A computational notebook on a minibinder for an integrase SAM-like N-terminal domain

One arginine stands out on this target surface: it is long and positively charged, it has a lysine just before it in the chain, and a phenylalanine and a histidine belong to the same site. A binder here has to satisfy charge and greasy surface together. The target is a bacterial integrase SAM-like N-terminal domain-containing protein, and the binder is a minibinder of 64 residues. Structures and binding effects alike are computed by a structure prediction model; nothing here is measured.

Target sequence: MNNLTDREINEAKKRTKYIYPDNISHEHNDCIKIAYEWLDAQKKNKSQTTKRFMLKHYIQEWSGKYISTSDVEVAATLHPEINGQYPFYNISSRLTEPSVSRLENIGEPEHSNTNRNKHKSEIYKLHE

Starting design: SLVLDAMLDDDPDSPENKKLDKLLLRMQKEGGPAAKMAARIVKMMEVYYDLKYFGPEAAEKALQ

Backbone model:
């Protein structure tokens, strides 16, 4: 697990090219860490794909936490192998289901939603 | 019509969704008014997904 600091995350918020620049919304820095772990599990292509992924929703479903689009974008900005702009990044269309062990070291974002009840392993072609 | 057809089709690999993906990416890369329109379309699709699968509270958060 990468130990992203709040300083690194807050700096990344400033350099992120947001898809909704008039509606930037961050839930919590731990939500950014969760998105980072999901993205890190994916295989990276050399160039961005033309396939639109519903990234925030896949990450919400996997983690069981509400994740904003802005949080995903900061996580992508932080990742050294990810290129592109939401929702078109250079991740493989053959999605890898991240191990839930990736979540063990992330703090406790306070969310009341039940997104993990909607987790769908069948969208993933590979599994950690 | 393309946006509506793609939104109503639950298959992300459908021909309509594939056509929409290419259009949205091209609009995003063009920048300016085209990129703003692409962003509005993506936002509408995200809110629709939240409403359909996660309920009205999630959709309301997504609209903010």
């Amino acid at each position: 697990m990468n130990n992203l600091t709040d300083r690194e995350i807050n700096e990344a918020k400033k350099r992120t090219k947001y898809i909704y620049p008039d509606n930037i919304s961050h839930e919590h820095n731990d939500c950014i860490k969760i998105a980072y772990e999901w993205l890190d599990a994916q295989k990276k292509n050399k160039s961005q794909t033309t396939k639109r992924f519903m990234l925030k929703h896949y990450i919400q479903e996997w983690s069981g936490k509400y994740i904003s689009t802005s949080d995903v974008e900061v996580a992508a900005t932080l990742h050294p192998e990810i290129n592109g702009q939401y929702p078109f990044y250079n991740i493989s269309s053959r999605l890898t289901e991240p191990s839930v062990s990736r979540l063990e070291n992330i703090g406790e974002p306070e969310h009341s939603n039940t997104n993990r009840n909607k987790h769908k392993s069948e969208i993933y072609k590979l599994h950690e | 019509s393309l946006v509506l057809d793609a939104m109503l089709d639950d298959d992300p690999d459908s021909p309509e969704n594939k056509k929409l993906d290419k259009l949205l990416l091209r609009m995003q890369k063009e920048g300016g008014p085209a990129a703003k329109m692409a962003a509005r379309i993506v936002k509408m699709m995200e809110v629709y997904y939240d409403l359909k699968y996660f309920g009205p509270e999630a959709a309301e958060k997504a609209l903010q």

The arginine is the target's R52. In the starting design, the binder's D21 forms a salt bridge with it, while the binder's L24 and L25 lie against the target's F88. Further along, the binder's A39, V42 and K43 meet the target's I19 and Y20, and E46, Y49 and D50 face its K56 and H57. This design is the first incumbent.

The first variant carries A to F at position 39, in helix 3. It is predicted to bind more weakly than the incumbent. The alanine rests on the target's I19 and Y20; the phenylalanine keeps both and adds Q85, but the neighboring V42 loses its contact with I19. Probably the large ring crowds a place that suits a small side chain. The incumbent stays.

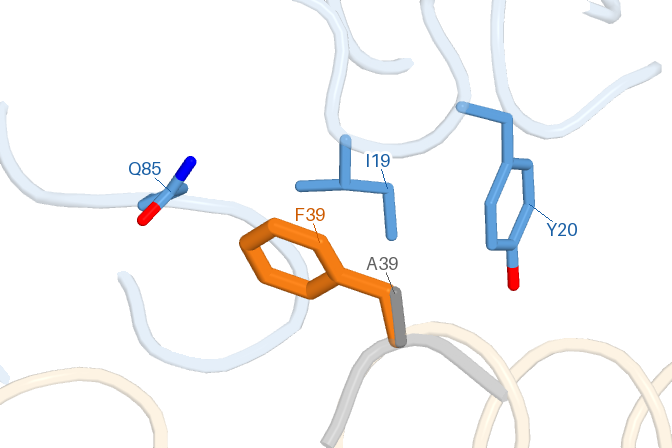
Close-up of A to F at position 39, with the old side chain in gray, the new one in orange and the target's I19, Y20 and Q85 in blue. The close-ups each come from a single predicted structure, whose polar contacts are dashed; the text follows the consensus of the predictions, so the two can differ.

Next come two substitutions in helix 2, L to G at position 24 and L to E at position 25. Together they are predicted to impair binding severely. Both leucines lie against the target's F88, and L25 also touches T50; neither replacement is placed with any confidence. The likely reason is that greasy surface is lost beside an aromatic ring, though the pair can't say which change costs more. The incumbent is kept.

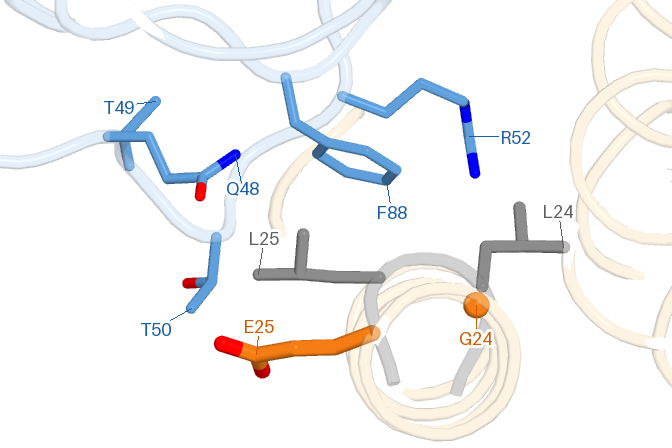
Close-up of L to G at position 24 and L to E at position 25, laid onto the earlier design's pose, with the target's Q48, T49, T50, R52 and F88.

Another variant pairs L to I at position 20 with F to W at position 54. Predicted binding is essentially unchanged, so the incumbent remains. Residue 20 only grazes the target's R52 in either form. At position 54, phenylalanine touches the target's H57, E61 and K118, whereas tryptophan gives up H57 and picks up Q60. One large aromatic seems able to stand in for the other.

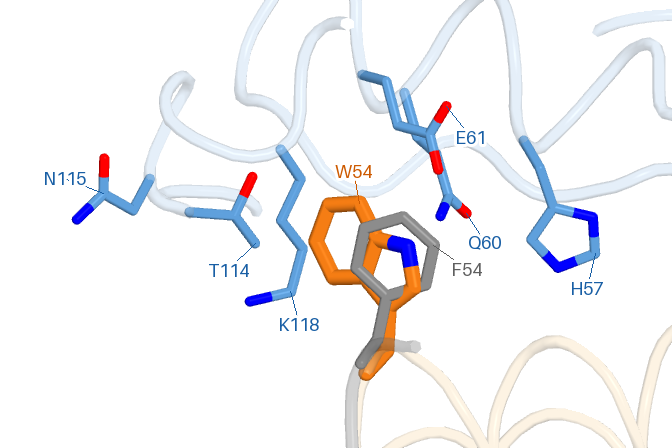
Close-up of F to W at position 54, with the target's H57, Q60, E61, T114, N115 and K118.

Position 39 changes again, A to L, this time with Y to F at position 53. Predicted affinity decreases. L39 still touches the target's I19, and its backbone now hydrogen-bonds to Y20, while F53 gains contact with K118. Against that, the binder's Q28 loses its contacts with the target's Q85 and Y86, and V42 again loses I19. The bulkier residue 39 may be disturbing its neighbors, but the two changes are not separated here. The incumbent stands.

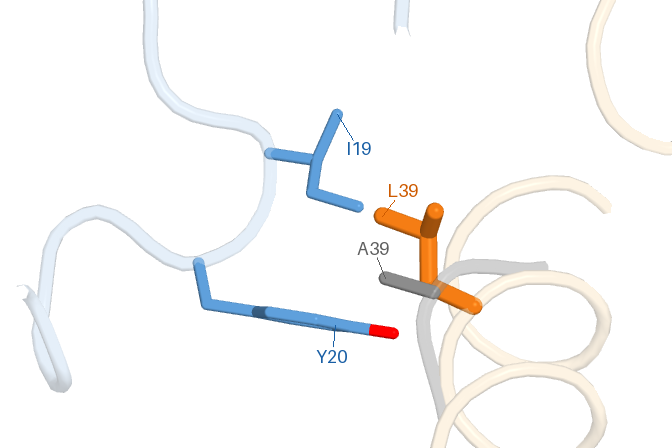
Close-up of A to L at position 39, from the variant that also carries F at position 53, with the target's I19 and Y20.

A single substitution follows, L to E at position 24. It is predicted to impair binding by a wide margin. The leucine's contact with the target's F88 goes, and the glutamate has no reliable placement. A charged side chain is probably a poor partner for an aromatic ring, and here no second edit shares the blame. The incumbent is unchanged.

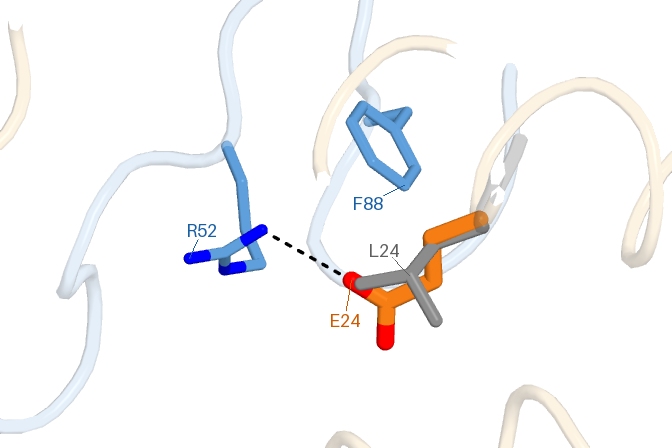
Close-up of L to E at position 24, with the target's R52 and F88.

Two substitutions arrive together, K to F at position 29 and Y to H at position 49. The variant is predicted to bind more weakly, and the incumbent stays. K29 gives up its hydrogen bond to the target's Q48, and F29 finds no lasting partner. H49 still lies against the target's M54 and H57 but loses the tyrosine's hydrogen bond to E61. Lost polar contacts may explain the drop, though not which position matters more.

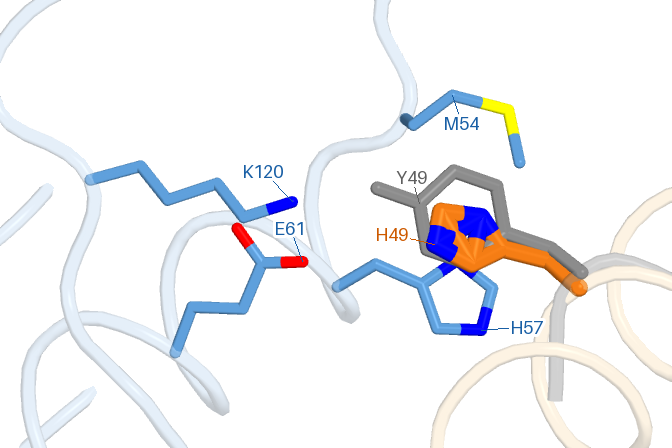
Close-up of Y to H at position 49, with the target's M54, H57, E61 and K120.

A to L at position 39 now stands alone. Predicted binding is weaker than the incumbent's, which is retained. L39 keeps the target's I19 and Y20 and adds a backbone hydrogen bond to Y20, yet Q28 loses its contacts with Q85 and Y86, and V42 loses I19. The leucine's own contacts look sound, so its extra size probably costs more around it than it earns.

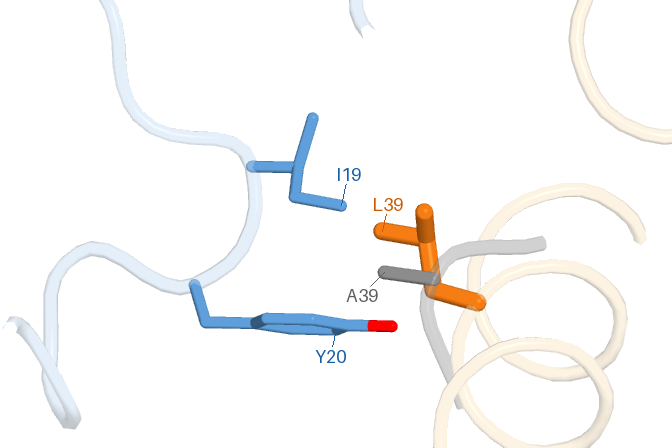
Close-up of A to L at position 39 as a single substitution, with the target's I19 and Y20.

The next variant has D to N at position 21 and E to R at position 46. It is predicted to impair binding. D21 holds the target's R52 with a salt bridge; E46 hydrogen-bonds to the target's Y20, T69 and Y86 and lies near K56. Neither new side chain is placed confidently. Both edits remove negative charge facing a basic surface, a plausible cause, but their shares are unknown. The incumbent carries on.

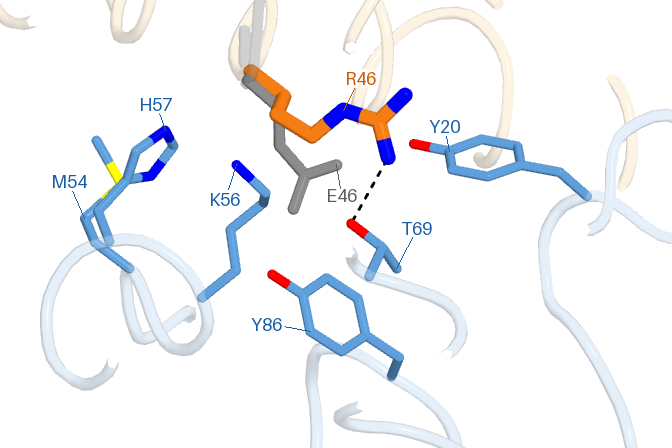
Close-up of E to R at position 46, with the target's Y20, M54, K56, H57, T69 and Y86.

At position 24, L to W is tried by itself. The variant is predicted to bind more weakly, so the incumbent holds. Tryptophan keeps the target's F88 and reaches R52 as well, but the binder's V42 loses P87 and E46 loses its packing against Y86. Greasy character alone seems insufficient; the larger side chain may fit less well than leucine.

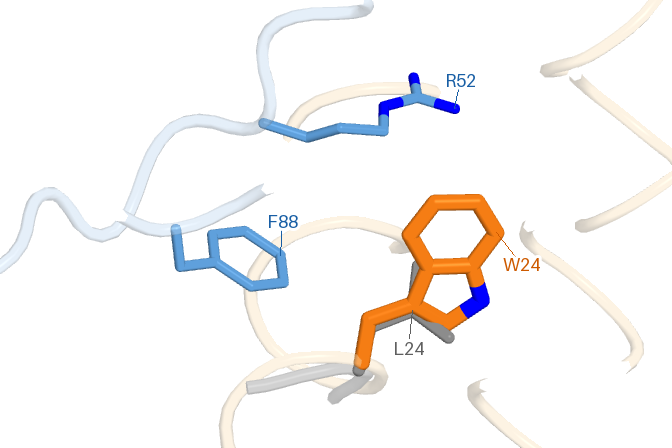
Close-up of L to W at position 24, with the target's R52 and F88.

Y to E at position 49 is another single substitution. Predicted affinity decreases, and the incumbent is kept. The tyrosine lies against the target's M54 and H57 and hydrogen-bonds to E61; the glutamate retains only H57. It likely suffers from swapping a broad aromatic surface for a charged chain, with the acidic E61 nearby.

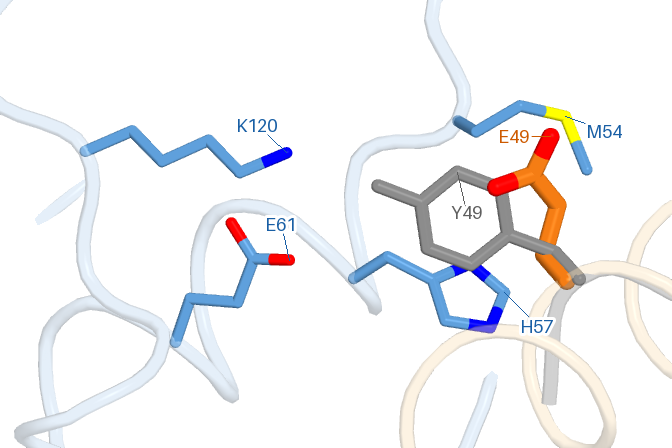
Close-up of Y to E at position 49, with the target's M54, H57, E61 and K120.

In helix 3, K to R at position 43 is joined by E to M at position 46. Binding is predicted to be much weaker. K43 meets the target's Y20 through packing and a backbone hydrogen bond, and E46 bonds to Y20, T69 and Y86; neither replacement has a trustworthy position. Methionine cannot supply the glutamate's charge, which may matter near K56, but the lysine change could contribute too. The incumbent stays.

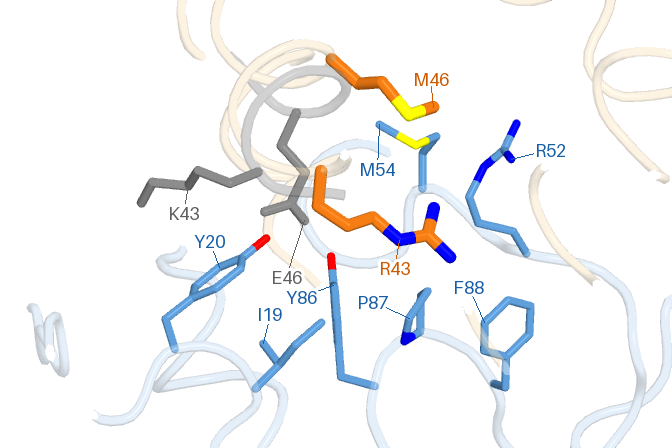
Close-up of K to R at position 43 and E to M at position 46, laid onto the earlier design's pose, with the target's I19, Y20, R52, M54, Y86, P87 and F88.

E to K at position 46 comes alone. It is predicted to impair binding, leaving the incumbent in place. K46 still lies against the target's K56 and H57 but loses every hydrogen bond the glutamate made, to Y20, T69, Y86 and H57. Placing one positive side chain against another, K56, is the probable fault.

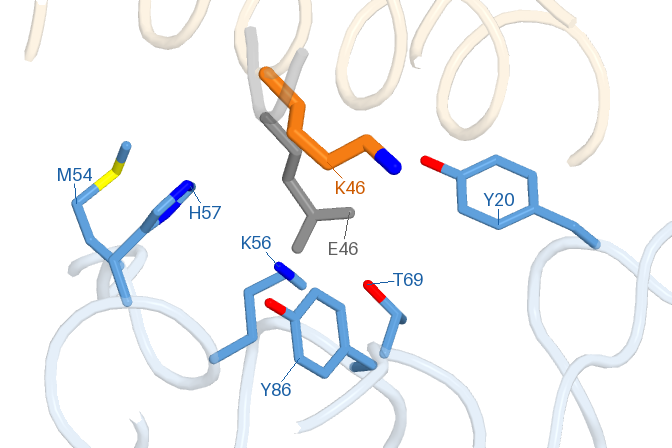
Close-up of E to K at position 46, with the target's Y20, M54, K56, H57, T69 and Y86.

Methionine enters twice in the next variant, D to M at position 21 and A to M at position 39. Predicted binding is weaker, and the incumbent remains. M21 finds the target's T50, F53 and F88 but abandons the salt bridge to R52. M39 keeps I19, while V42 loses it. New greasy contact perhaps fails to repay the lost charge pairing, though the change at 39 may also contribute.

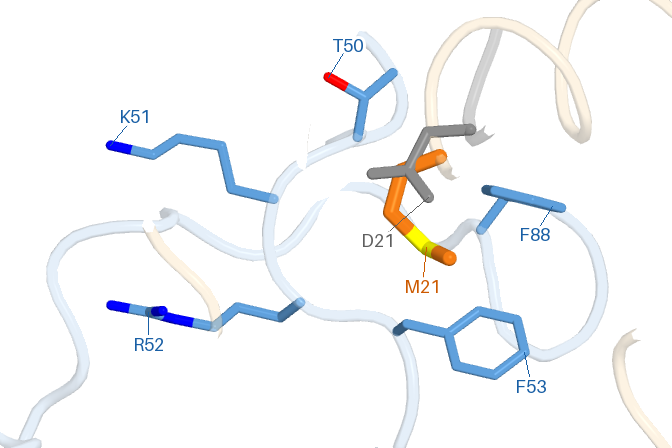
Close-up of D to M at position 21, with the target's T50, K51, R52, F53 and F88.

Q to Y at position 28 is combined with K to S at position 43. The variant is predicted to bind more weakly than the incumbent, which stays. Y28 touches the target's Q85 and F88 but loses the glutamine's hydrogen bond to the backbone of Y86. S43 only brushes Y20, where the lysine lay firmly, and E46 loses its bonds to Y20 and T69. Serine is probably too short to replace lysine here, but the two effects remain entangled.

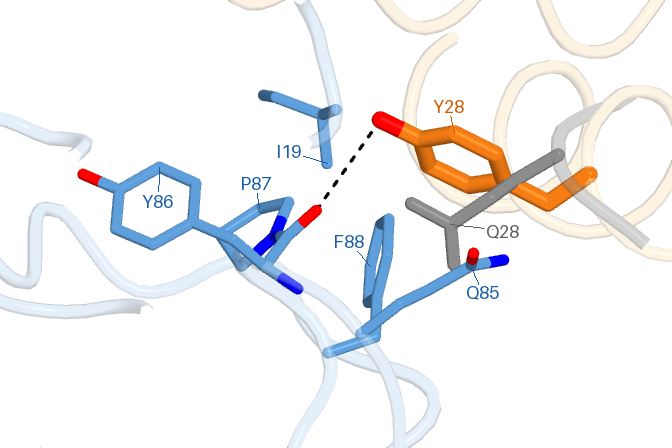
Close-up of Q to Y at position 28, with the target's I19, Q85, Y86, P87 and F88.

M to E at position 45, in helix 3, is a lone substitution. Predicted binding is stronger, and this variant becomes the incumbent. The methionine merely rests on the target's R52; the glutamate touches R52 and M54 and forms a salt bridge with R52. Opposite charges offer the likeliest reason. The gain comes even though D50 loses its salt bridge with the target's K56.

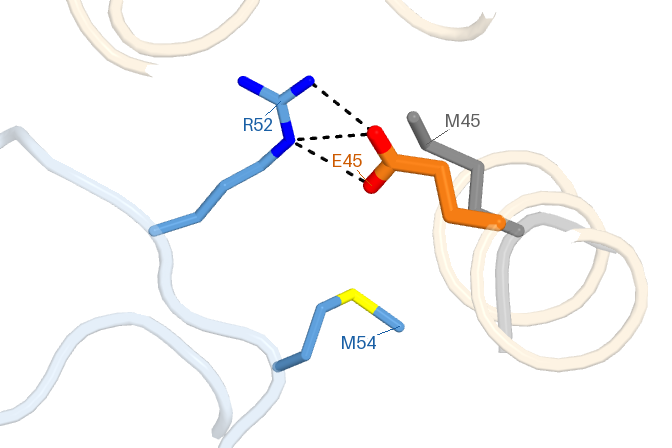
Close-up of M to E at position 45, with the target's R52 and M54.

Built on that incumbent, the next variant has D to S at position 50 and K to R at position 61. It is predicted to improve binding and takes over as the incumbent. S50 only skims the target's K56 and H57, where D50 had hydrogen-bonded to H57. R61 keeps the lysine's contact with Y66 and forms a salt bridge with E27, while E46 now forms one with K56. These charge pairings may help, but neither substitution can claim the gain alone.

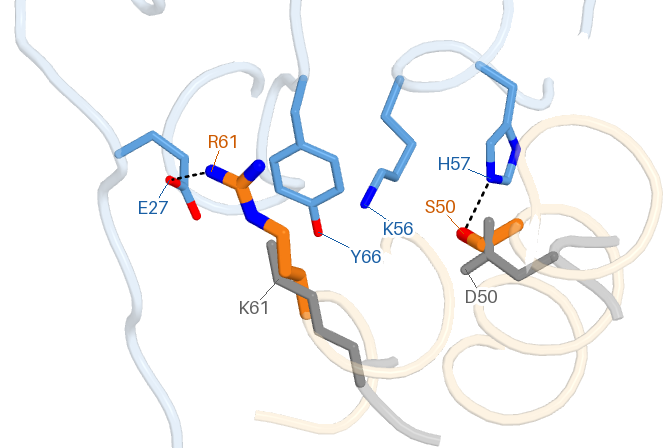
Close-up of D to S at position 50 and K to R at position 61, with the target's E27, K56, H57 and Y66.

M to F at position 7 and P to L at position 12 complete the series. Together they are predicted to impair binding, so the incumbent stands. Residue 7 has no lasting target contact before or after. P12 lies against the target's K51, but L12 makes only glancing contacts there and nearby. E46 also loses its salt bridge with K56, and F54 loses H57 and Q60. The contacts do not show which edit is responsible.

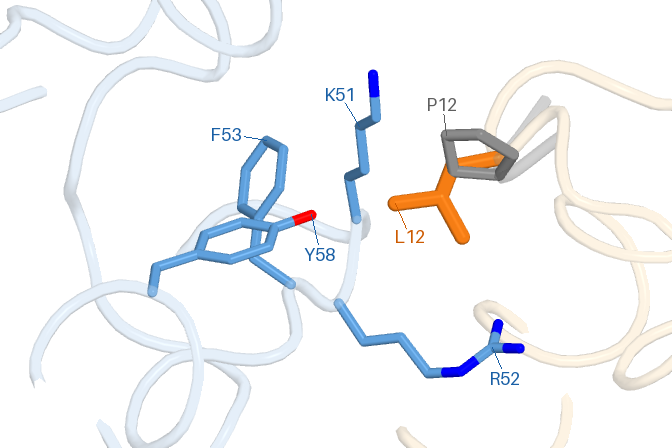
Close-up of P to L at position 12, with the target's K51, R52, F53 and Y58.

The overall best is therefore the variant carrying E45, S50 and R61, which is predicted to bind far more tightly than the starting design.

Final design: SLVLDAMLDDDPDSPENKKLDKLLLRMQKEGGPAAKMAARIVKMEEVYYSLKYFGPEAAERALQ

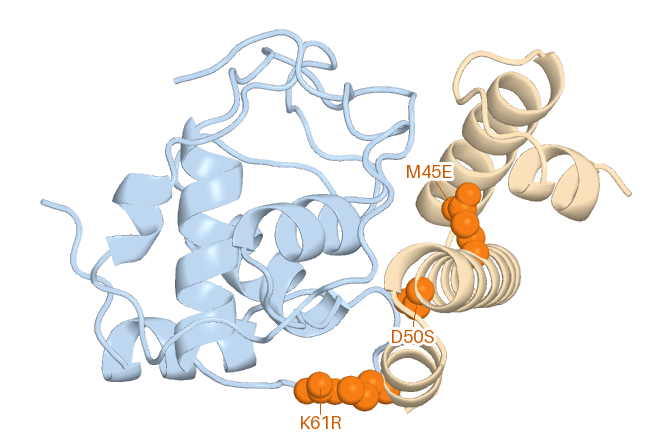
The whole final complex, with the target in pale blue, the binder in pale orange and the side chains that differ from the start as orange spheres.

For this target, the predictions favor acidic side chains facing its basic patch. Glutamate at binder position 45 has the clearest support, since it was tested alone and pairs with the target's R52. Glutamate at 46 also looks important: lysine there is predicted to weaken binding, and the arginine and methionine variants fare poorly too, though each carried a second edit. Aspartate at 21 probably belongs to the same pattern, but it was changed only in company.

Beside the target's F88, position 24 favors leucine; glutamate is strongly disfavored, and even tryptophan is predicted to be worse. Leucine at 25 fits the same greasy patch, with less certainty. Position 39 favors small alanine near I19 and Y20, since phenylalanine and leucine each weaken predicted binding on their own. Position 49 favors tyrosine against M54 and H57, while 54 appears to accept either phenylalanine or tryptophan.

Lysine at 43, glutamine at 28 and proline at 12 look worth keeping, although only paired edits tested them. Serine at 50 with arginine at 61 is favored as a pair, not as two proven parts. What to avoid is positive charge facing K56, acid against F88, and extra bulk at 39, even when a larger side chain appears to gain contacts of its own.